# An antibody interface on a Myroides T9SS sorting domain

The target was a T9SS type A sorting domain-containing protein from Myroides sp. WP-1, possibly a single domain of it, and the binder was an antibody Fv.

Target sequence: MCLAYDLSGNYIGLKNCDAPLSSRSFAMDQFEADSDEEPTRELTLEEMKDFIKVYPNPTDGIFNVVFEEEIHGKIYKVEVFNPNGGLIRSKDLLPGESSTTFNISGYPVGIYILKFTLYTSDFININLIKK

Starting heavy and light chains: VH: DVQLQESGPSLVKPSQTLSLTCSVTGDSVSRGPWSWIRKFPGNRLEYMGYVNDEGDAYYNPSLKSRISITRDTSKNQYYLDLNSVTTEDTATYYCANFLLQYWGQGTLVTVSA VL: DIVLTQSPATLSVTPGNSVSLSCRASQSVLKLLHWYQQKSHESPRLLIKYATIRASGIPSRFSGSGSGTDFTLSINSVETEDFGMYFCQQFYSSVFTFGGGTKLEIK

Predicted starting complex, target first:
């Protein structure tokens, strides 16, 4: 149920898809049940990270961020930080947006941090290697 | 847990500005976008707009020239101002988080001469 | 604006029976659709988020299905506390819109 993809250095992280309680209930436990389409529940931050694809990574400066279906509508903002912690790019996302592109070609080589802020104010970091 | 509470006058005269406050507890107004919604008599709901984590506001085009949404992060509050009201603005007004998962109790505002 | 059309406008049901409520969008909203219940004099209560995910504390007799333009809220074995208004709401576009509602009432 939890899909993880390796795109250009995205983690195939994995996940604890704690299905909220799918239909394995009995007698007094069938609250989980369901009808199913597979049981649908909240993803953890670690599980959500698996559905953010950043490529190419390493990059020469231009890279794409793609959000897979499982996390559509959950990411509010993407920010790029340089190795010294300075913010160099920021984009707000509408719930219906499933991808965006960045260009940091003019910036020094190093490890940059992509910070994905959710509408819940939680965040996910992904490292980006700039050559 | 996030809680939201609307406050403000229940009666406003035509042509005046309707001003409401949303007090937020359990989260910070500075952390994300926060919404205003209204429900007209007859059960029609209308999304009015939001203020984002940087203080910028985004408005339903139907209200753009009349609406202002602002915030005060030191009081953990955000605000709705709707100017030049008419009787058609009579509604129950709600504040909520951006994706409308947590709602205030609602406050009825009547616009009447 | 994305128009959400809910049907039927009113649904009369005997407690214990099951019902399905429809919401149709004028264009695809993916799964970016919520379902709410609203009883008299209360604020809306989130039932189903992202078309299919039950919100915290919502009984398992409520379920949601669909994606794109056609969405269904199902209530299995309706209970007396379930009577009231039900709304769908899309958040795909920047102008969130709501359906006109379905009133669920006792038969």
């Amino acid at each position: 149920m939890c899909l993880a993809y390796d795109l250009s250095g995205n983690y195939i992280g994995l996940k604890n898809c704690d299905a909220p309680l799918s239909s394995r209930s009995f007698a007094m436990d069938q609250f989980e049940a369901d009808s199913d389409e597979e049981p649908t529940r909240e993803l953890t931050l670690e599980e959500m990270k698996d559905f953010i694809k950043v490529y190419p990574n390493p990059t020469d400066g231009i890279f794409n961020v793609v959000f897979e279906e499982e996390i559509h509508g959950k990411i509010y903002k993407v920010e790029v930080f340089n190795p010294n912690g300075g913010l160099i790019r920021s984009k707000d996302l509408l719930p219906g947006e499933s991808s965006t592109t960045f260009n940091i070609s003019g910036y020094p080589v190093g490890i940059y941090i992509l910070k994905f802020t959710l509408y819940t104010s939680d965040f996910i970091n992904i490292n980006l290697i700039k050559k | 847990d996030v809680q939201l509470q609307e406050s403000g006058p229940s009666l406003v005269k035509p042509s005046q500005t309707l001003s409401l406050t949303c007090s937020v507890t359990g989260d910070s107004v500075s952390r994300g976008p926060w919404s205003w919604i209204r429900k007209f008599p007859g059960n029609r709901l209308e999304y009015m707009g939001y203020v984002n984590d940087e203080g910028d506001a985004y408005y339903n085009p139907s209200l753009k020239s009349r609406i202002s949404i602002t915030r005060d992060t030191s009081k953990n509050q955000y605000y709705l101002d709707l100017n030049s009201v008419t009787t058609e603005d009579t509604a129950t007004y709600y504040c909520a988080n951006f994706l409308l998962q947590y709602w205030g109790q609602g406050t009825l505002v009547t616009v009447s001469a | 604006d994305i128009v959400l059309t809910q049907s039927p406008a009113t649904l009369s049901v005997t407690p214990g029976n099951s019902v399905s409520l429809s919401c149709r969008a004028s264009q695809s909203v993916l799964k970016l659709l919520h379902w709410y219940q609203q009883k008299s004099h209360e604020s809306p209560r989130l039932l189903i988020k992202y078309a299919t995910i039950r919100a915290s504390g919502i009984p398992s007799r409520f379920s949601g299905s669909g994606s794109g333009t056609d969405f269904t809220l199902s209530i299995n074995s309706v209970e007396t506390e379930d009577f009231g208004m039900y709304f769908c709401q899309q958040f795909y576009s920047s102008v969130f819109t709501f359906g006109g509602g379905t009133k669920l009432e006792i038969k």

The site combined strand residues, including Y76 and K77, with loops around E38–E42, E69–K74, L94–S98 and Y119. Numbering is sequential along each chain. All structures and binding effects described here were computed, and none was measured. Each design was compared with the reference, the best design up to that point.

## The G96 loop and the surface around Y76

The first design examined light-chain L30->W + Y92->F, and predicted binding was enhanced. L30 had packed only on target H72, whereas the broader tryptophan also reached G96 and S98. F92 kept the tyrosine's packing and backbone hydrogen bond with G96. The pose shifted, and heavy-chain R31 gained a hydrogen bond to target S121. Wider coverage by W30 was a plausible cause, though neither swap was isolated. Both entered the reference.

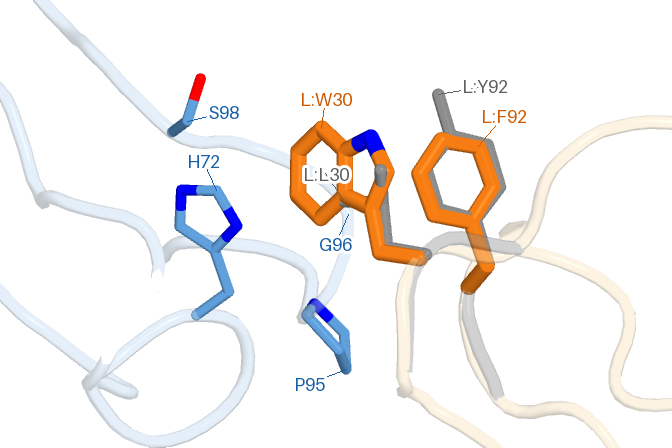
Light-chain L30->W + Y92->F near target H72, G96 and S98, with old side chains gray, new ones orange and target residues blue. Dashes in these pictures mark polar contacts in a single prediction; a bond that most other predictions lack is treated as absent in the text.

With heavy-chain G32->L, binding was likely to be better. Glycine had only grazed target Y76, while leucine packed on Y76, Y119, T120 and S121. The pose moved and heavy-chain R31 lost its bond to S121, but filling this space with a nonpolar side chain apparently mattered more. The swap was carried forward.

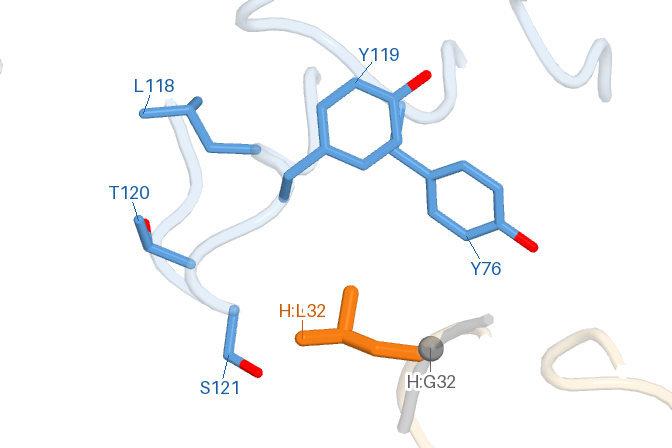
Heavy-chain G32->L beside target Y76, Y119, T120 and S121.

The design with heavy-chain P33->I + light-chain I53->V likely ranked below the reference as a binder. I33 added target Y119 to proline's contact with Y76, and V53 packed on T40 instead of R41. In the shifted pose, heavy-chain R31 regained S121, but heavy-chain L32 left both tyrosines and light-chain T52 lost its hydrogen bond to the P39 backbone. Heavy-chain E54 also approached the similarly charged target D92. These indirect costs may have outweighed the gains.

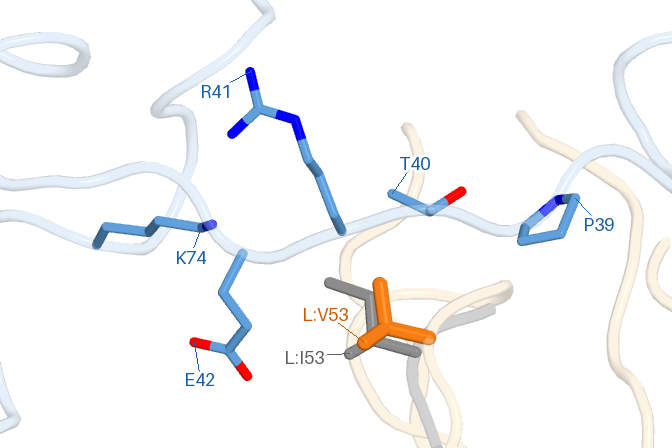
Light-chain I53->V near target T40 and R41.

## Y119 and its surroundings

Heavy-chain L99->Y + light-chain F92->I greatly diminished predicted binding. Y99 still packed on target Y119, and I92 kept the backbone bond with G96 but no longer packed there. Although heavy-chain R31 bonded to S121, packing was lost between heavy-chain L32 and Y119, heavy-chain F98 and P95, and light-chain W30 and S98. Crowding at 99 or loss of the ring at 92 could have been responsible.

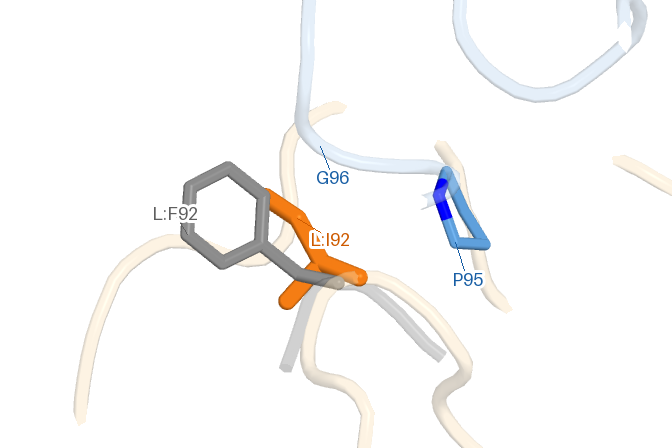
Light-chain F92->I beside target P95 and G96.

If heavy-chain L32->W + light-chain R54->S were made, binding was expected to be poorer. Tryptophan kept target Y76 and S121 but exchanged Y119 and T120 for T117. Light-chain position 54 hardly met T40 with either side chain, although neighbouring I53 lost its packing on R41. The rigid indole may have fitted less well than leucine, but the second swap could not be excluded.

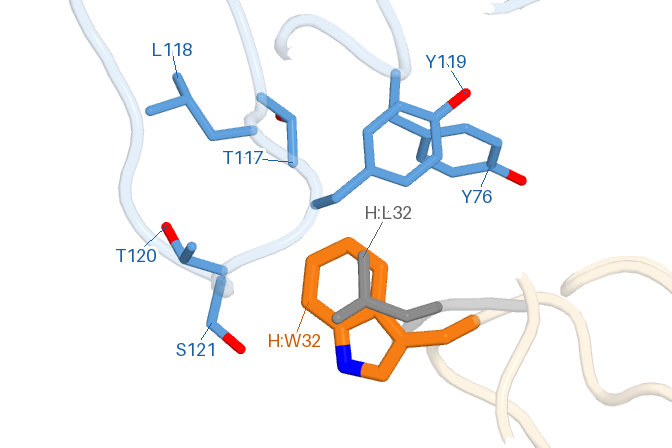
Heavy-chain L32->W among target Y76, T117, Y119, T120 and S121.

With heavy-chain P33->T + F98->N, the predicted ranking fell far below the reference. P33 had rested on target Y76, and F98 on P95 and Y119. The complex could not be modelled with confidence, so the new contacts were unknown. Small polar residues presumably made poor substitutes for rings lying against nonpolar surfaces.

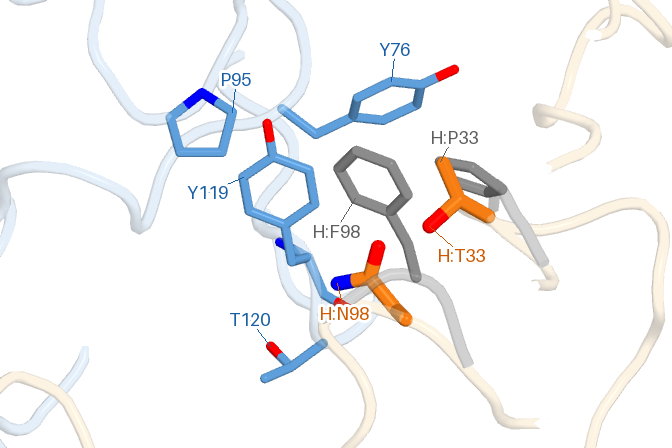
Heavy-chain P33->T + F98->N, laid onto the earlier pose, near target Y76, P95 and Y119.

## The acidic loops and the surface around P95

The next design examined light-chain K31->F + I53->H, and modelled binding was sharply diminished. K31 had only brushed target E38, P39 and E69, whereas phenylalanine packed on E69 and H72. H53 gave up isoleucine's packing on R41 and scarcely reached T40. The pose shifted, and light-chain T52 lost its bond to P39. Removing a positive charge beside glutamates and losing the R41 contact were both possible explanations.

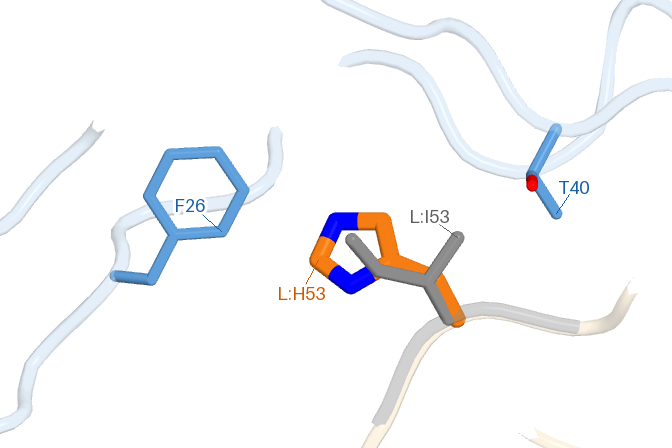
Light-chain I53->H near target F26 and T40, with the old binder laid onto the new pose.

With heavy-chain L99->W alone, binding was likely to be much poorer. Leucine had packed on target Y119, but tryptophan made only a glancing contact with T120. The pose changed and heavy-chain F98 came off P95. The tyrosine design had lost that same contact, suggesting that position 99 had little room for a large ring.

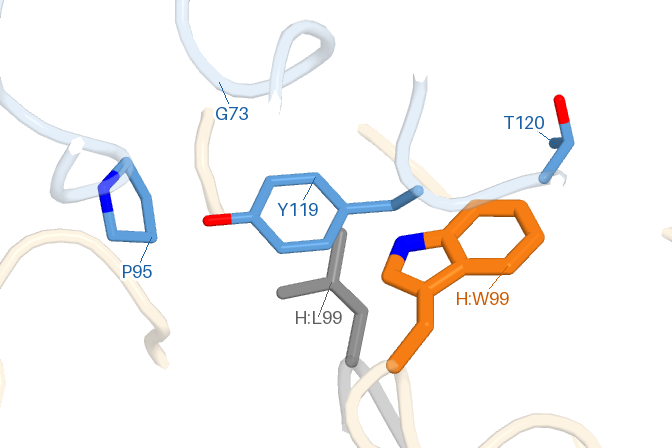
Heavy-chain L99->W near target P95, Y119 and T120.

Heavy-chain D27->E + light-chain K31->R likely placed the binder above the reference. Heavy-chain position 27 remained at the fringe of target S121. R31, unlike lysine, packed on P39 and formed a salt bridge with E69, as suits arginine's long reach and broad charged group. Light-chain T52 gained packing on E38, and backbone hydrogen bonds joined light-chain G66 to E38 and heavy-chain D53 to Y76, though heavy-chain L32 left Y76. The contacts pointed to arginine without isolating it, and both swaps were retained.

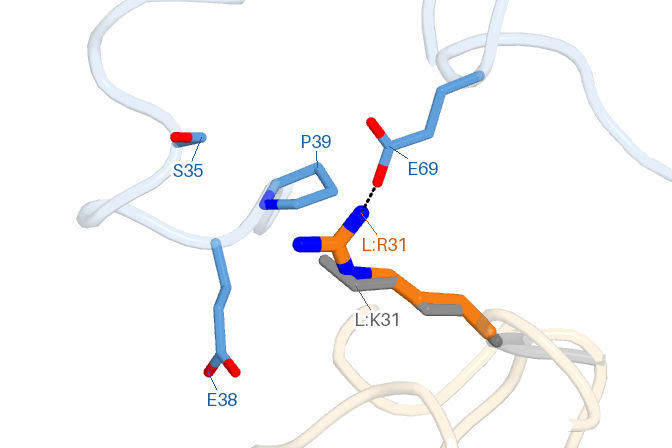
Light-chain K31->R beside target E38, P39 and E69.

Light-chain F92->H left predicted binding essentially unaffected. Histidine still packed on target G96, but the backbone hydrogen bond disappeared. A flat ring against the glycine may therefore have mattered more than that bond, consistent with the isoleucine design. The reference kept F92.

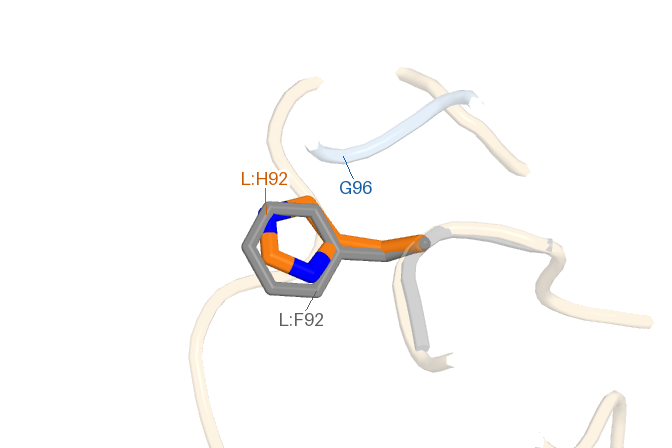
Light-chain F92->H against target G96.

If light-chain W30->L + R31->K were made, binding was expected to be poorer. These reversions left L30 packing on target H72 without G96 or S98, and K31 without the P39 packing or E69 salt bridge. The pose shifted, and light-chain G66 lost its bond to E38. This supported the value of the pair without separating their contributions.

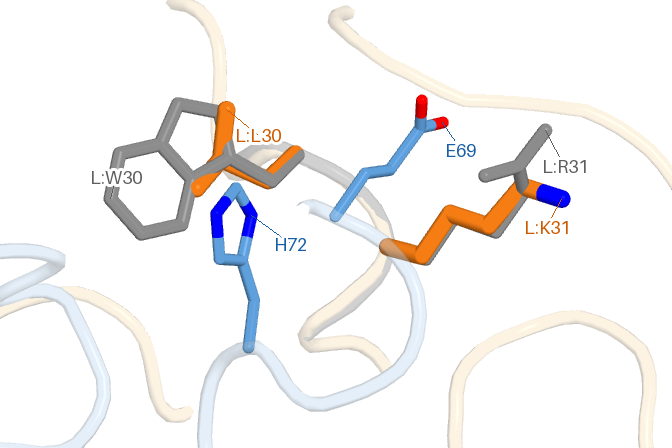
Light-chain W30->L + R31->K near target E69 and H72, with the old binder laid onto the new pose.

With light-chain Y50->V, the binder likely ranked far below the reference. Tyrosine had packed on target G73 and K74 and hydrogen-bonded to the G73 backbone. Valine, short and without a hydroxyl, only skimmed K74. New packing of light-chain S94 on target L94 apparently could not compensate.

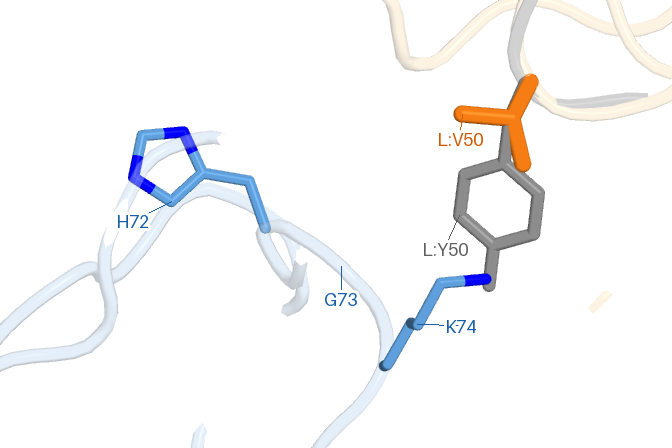
Light-chain Y50->V beside target H72, G73 and K74.

Light-chain Y50->H + T52->V strongly diminished computed binding. Histidine preserved packing on target G73 and K74, but not the hydrogen bond. V52 packed on T40, giving up threonine's E38 contact and its bond to P39. In the altered pose, light-chain S94 met target L94, while light-chain R31, I53 and G66 lost their respective contacts with P39, R41 and E38. Either missing hydroxyl might have helped hold these loops in place.

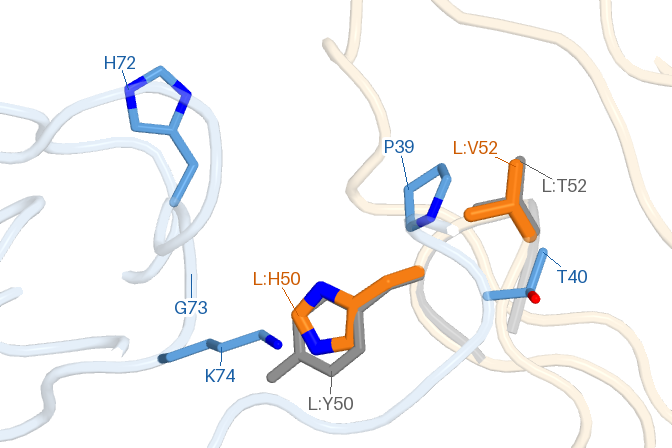
Light-chain Y50->H + T52->V near target P39, T40, G73 and K74, with the old binder laid onto the new pose.

## The strand carrying Y76 and K77

With heavy-chain L32->M, binding was likely to be comparable. Methionine kept leucine's packing on target Y119 and S121 and added Y76. The extra contact brought no clear benefit, suggesting that either medium-sized nonpolar side chain sufficed. Leucine stayed in the reference.

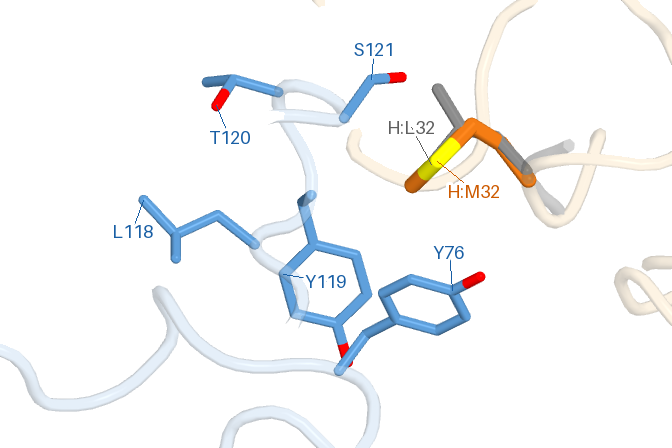
Heavy-chain L32->M among target Y76, Y119 and S121.

The design with heavy-chain V29->I + D53->S likely ranked alongside the reference. Position 29 made no lasting target contact in either form. S53 preserved aspartate's packing and hydrogen bonds with target Y76 and replaced the K77 salt bridge with a hydrogen bond. It also removed the like-charge pairing with D92, which may have offset the lost attraction. Neither swap was retained.

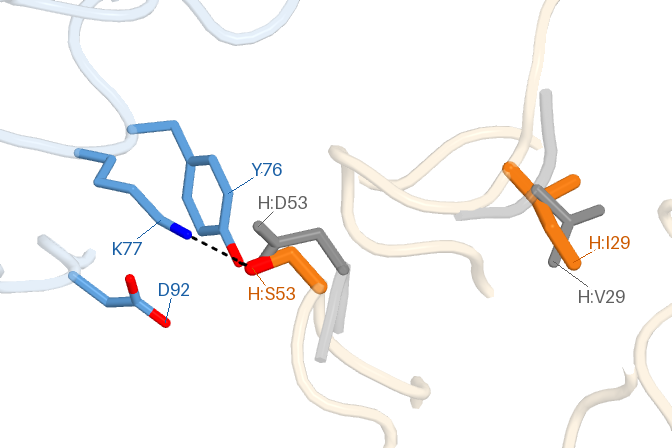
Heavy-chain V29->I + D53->S, shown with target Y76, K77 and D92.

Heavy-chain D53->L + light-chain W30->L greatly diminished predicted binding. L53 packed on target Y76 but lost the hydrogen bonds and the K77 salt bridge, while L30 again covered only H72. Alongside the serine result, this suggested that hydrogen bonding at heavy-chain 53 mattered more than charge, although losing tryptophan probably contributed.

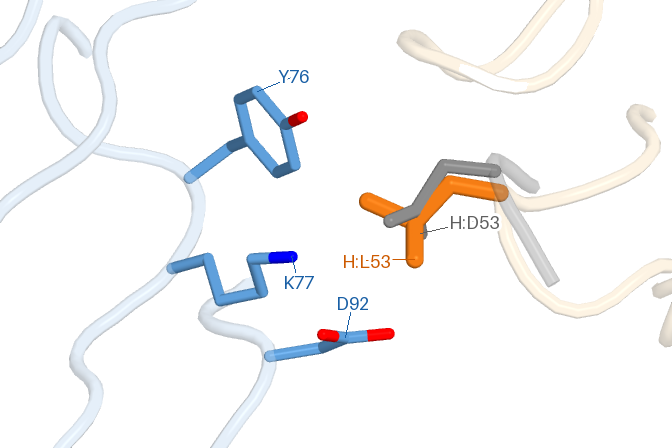
Heavy-chain D53->L beside target Y76, K77 and D92.

## The interface as a whole

The best design carried heavy-chain D27->E + G32->L and light-chain L30->W + K31->R + Y92->F. It was predicted to bind far better than the starting design, and its interface was modelled with confidence.

Final heavy and light chains: VH: DVQLQESGPSLVKPSQTLSLTCSVTGESVSRLPWSWIRKFPGNRLEYMGYVNDEGDAYYNPSLKSRISITRDTSKNQYYLDLNSVTTEDTATYYCANFLLQYWGQGTLVTVSA VL: DIVLTQSPATLSVTPGNSVSLSCRASQSVWRLLHWYQQKSHESPRLLIKYATIRASGIPSRFSGSGSGTDFTLSINSVETEDFGMYFCQQFFSSVFTFGGGTKLEIK

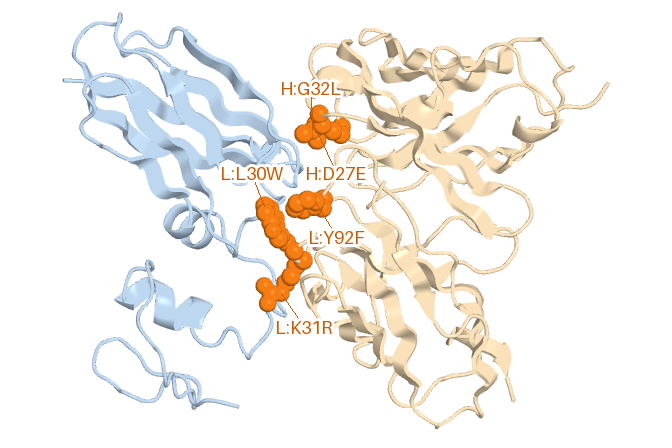
The final complex, with the target pale blue, the binder pale orange and side chains differing from the start as orange spheres.

On the heavy chain, the predictions favored leucine or methionine at 32 and leucine at 99 against target Y119, with P33 on Y76 and F98 across P95 and Y119. Position 53 suited a small hydrogen-bonding residue, aspartate or serine, facing Y76 and K77.

On the light chain, they favored tryptophan at 30 across target H72, G96 and S98, arginine at 31 toward E69, and a flat ring at 92 over G96. Y50 supplied packing and a hydrogen bond at G73, while T52 and I53 held the E38–R41 loop.

The clearest changes to avoid, according to single-swap predictions, were tryptophan at heavy-chain 99 and valine at light-chain 50. Paired swaps also argued, less directly, against a bulky ring at heavy-chain 32, small polar residues at heavy-chain 33 and 98, and nonpolar replacements at heavy-chain 53 or light-chain 31 and 52.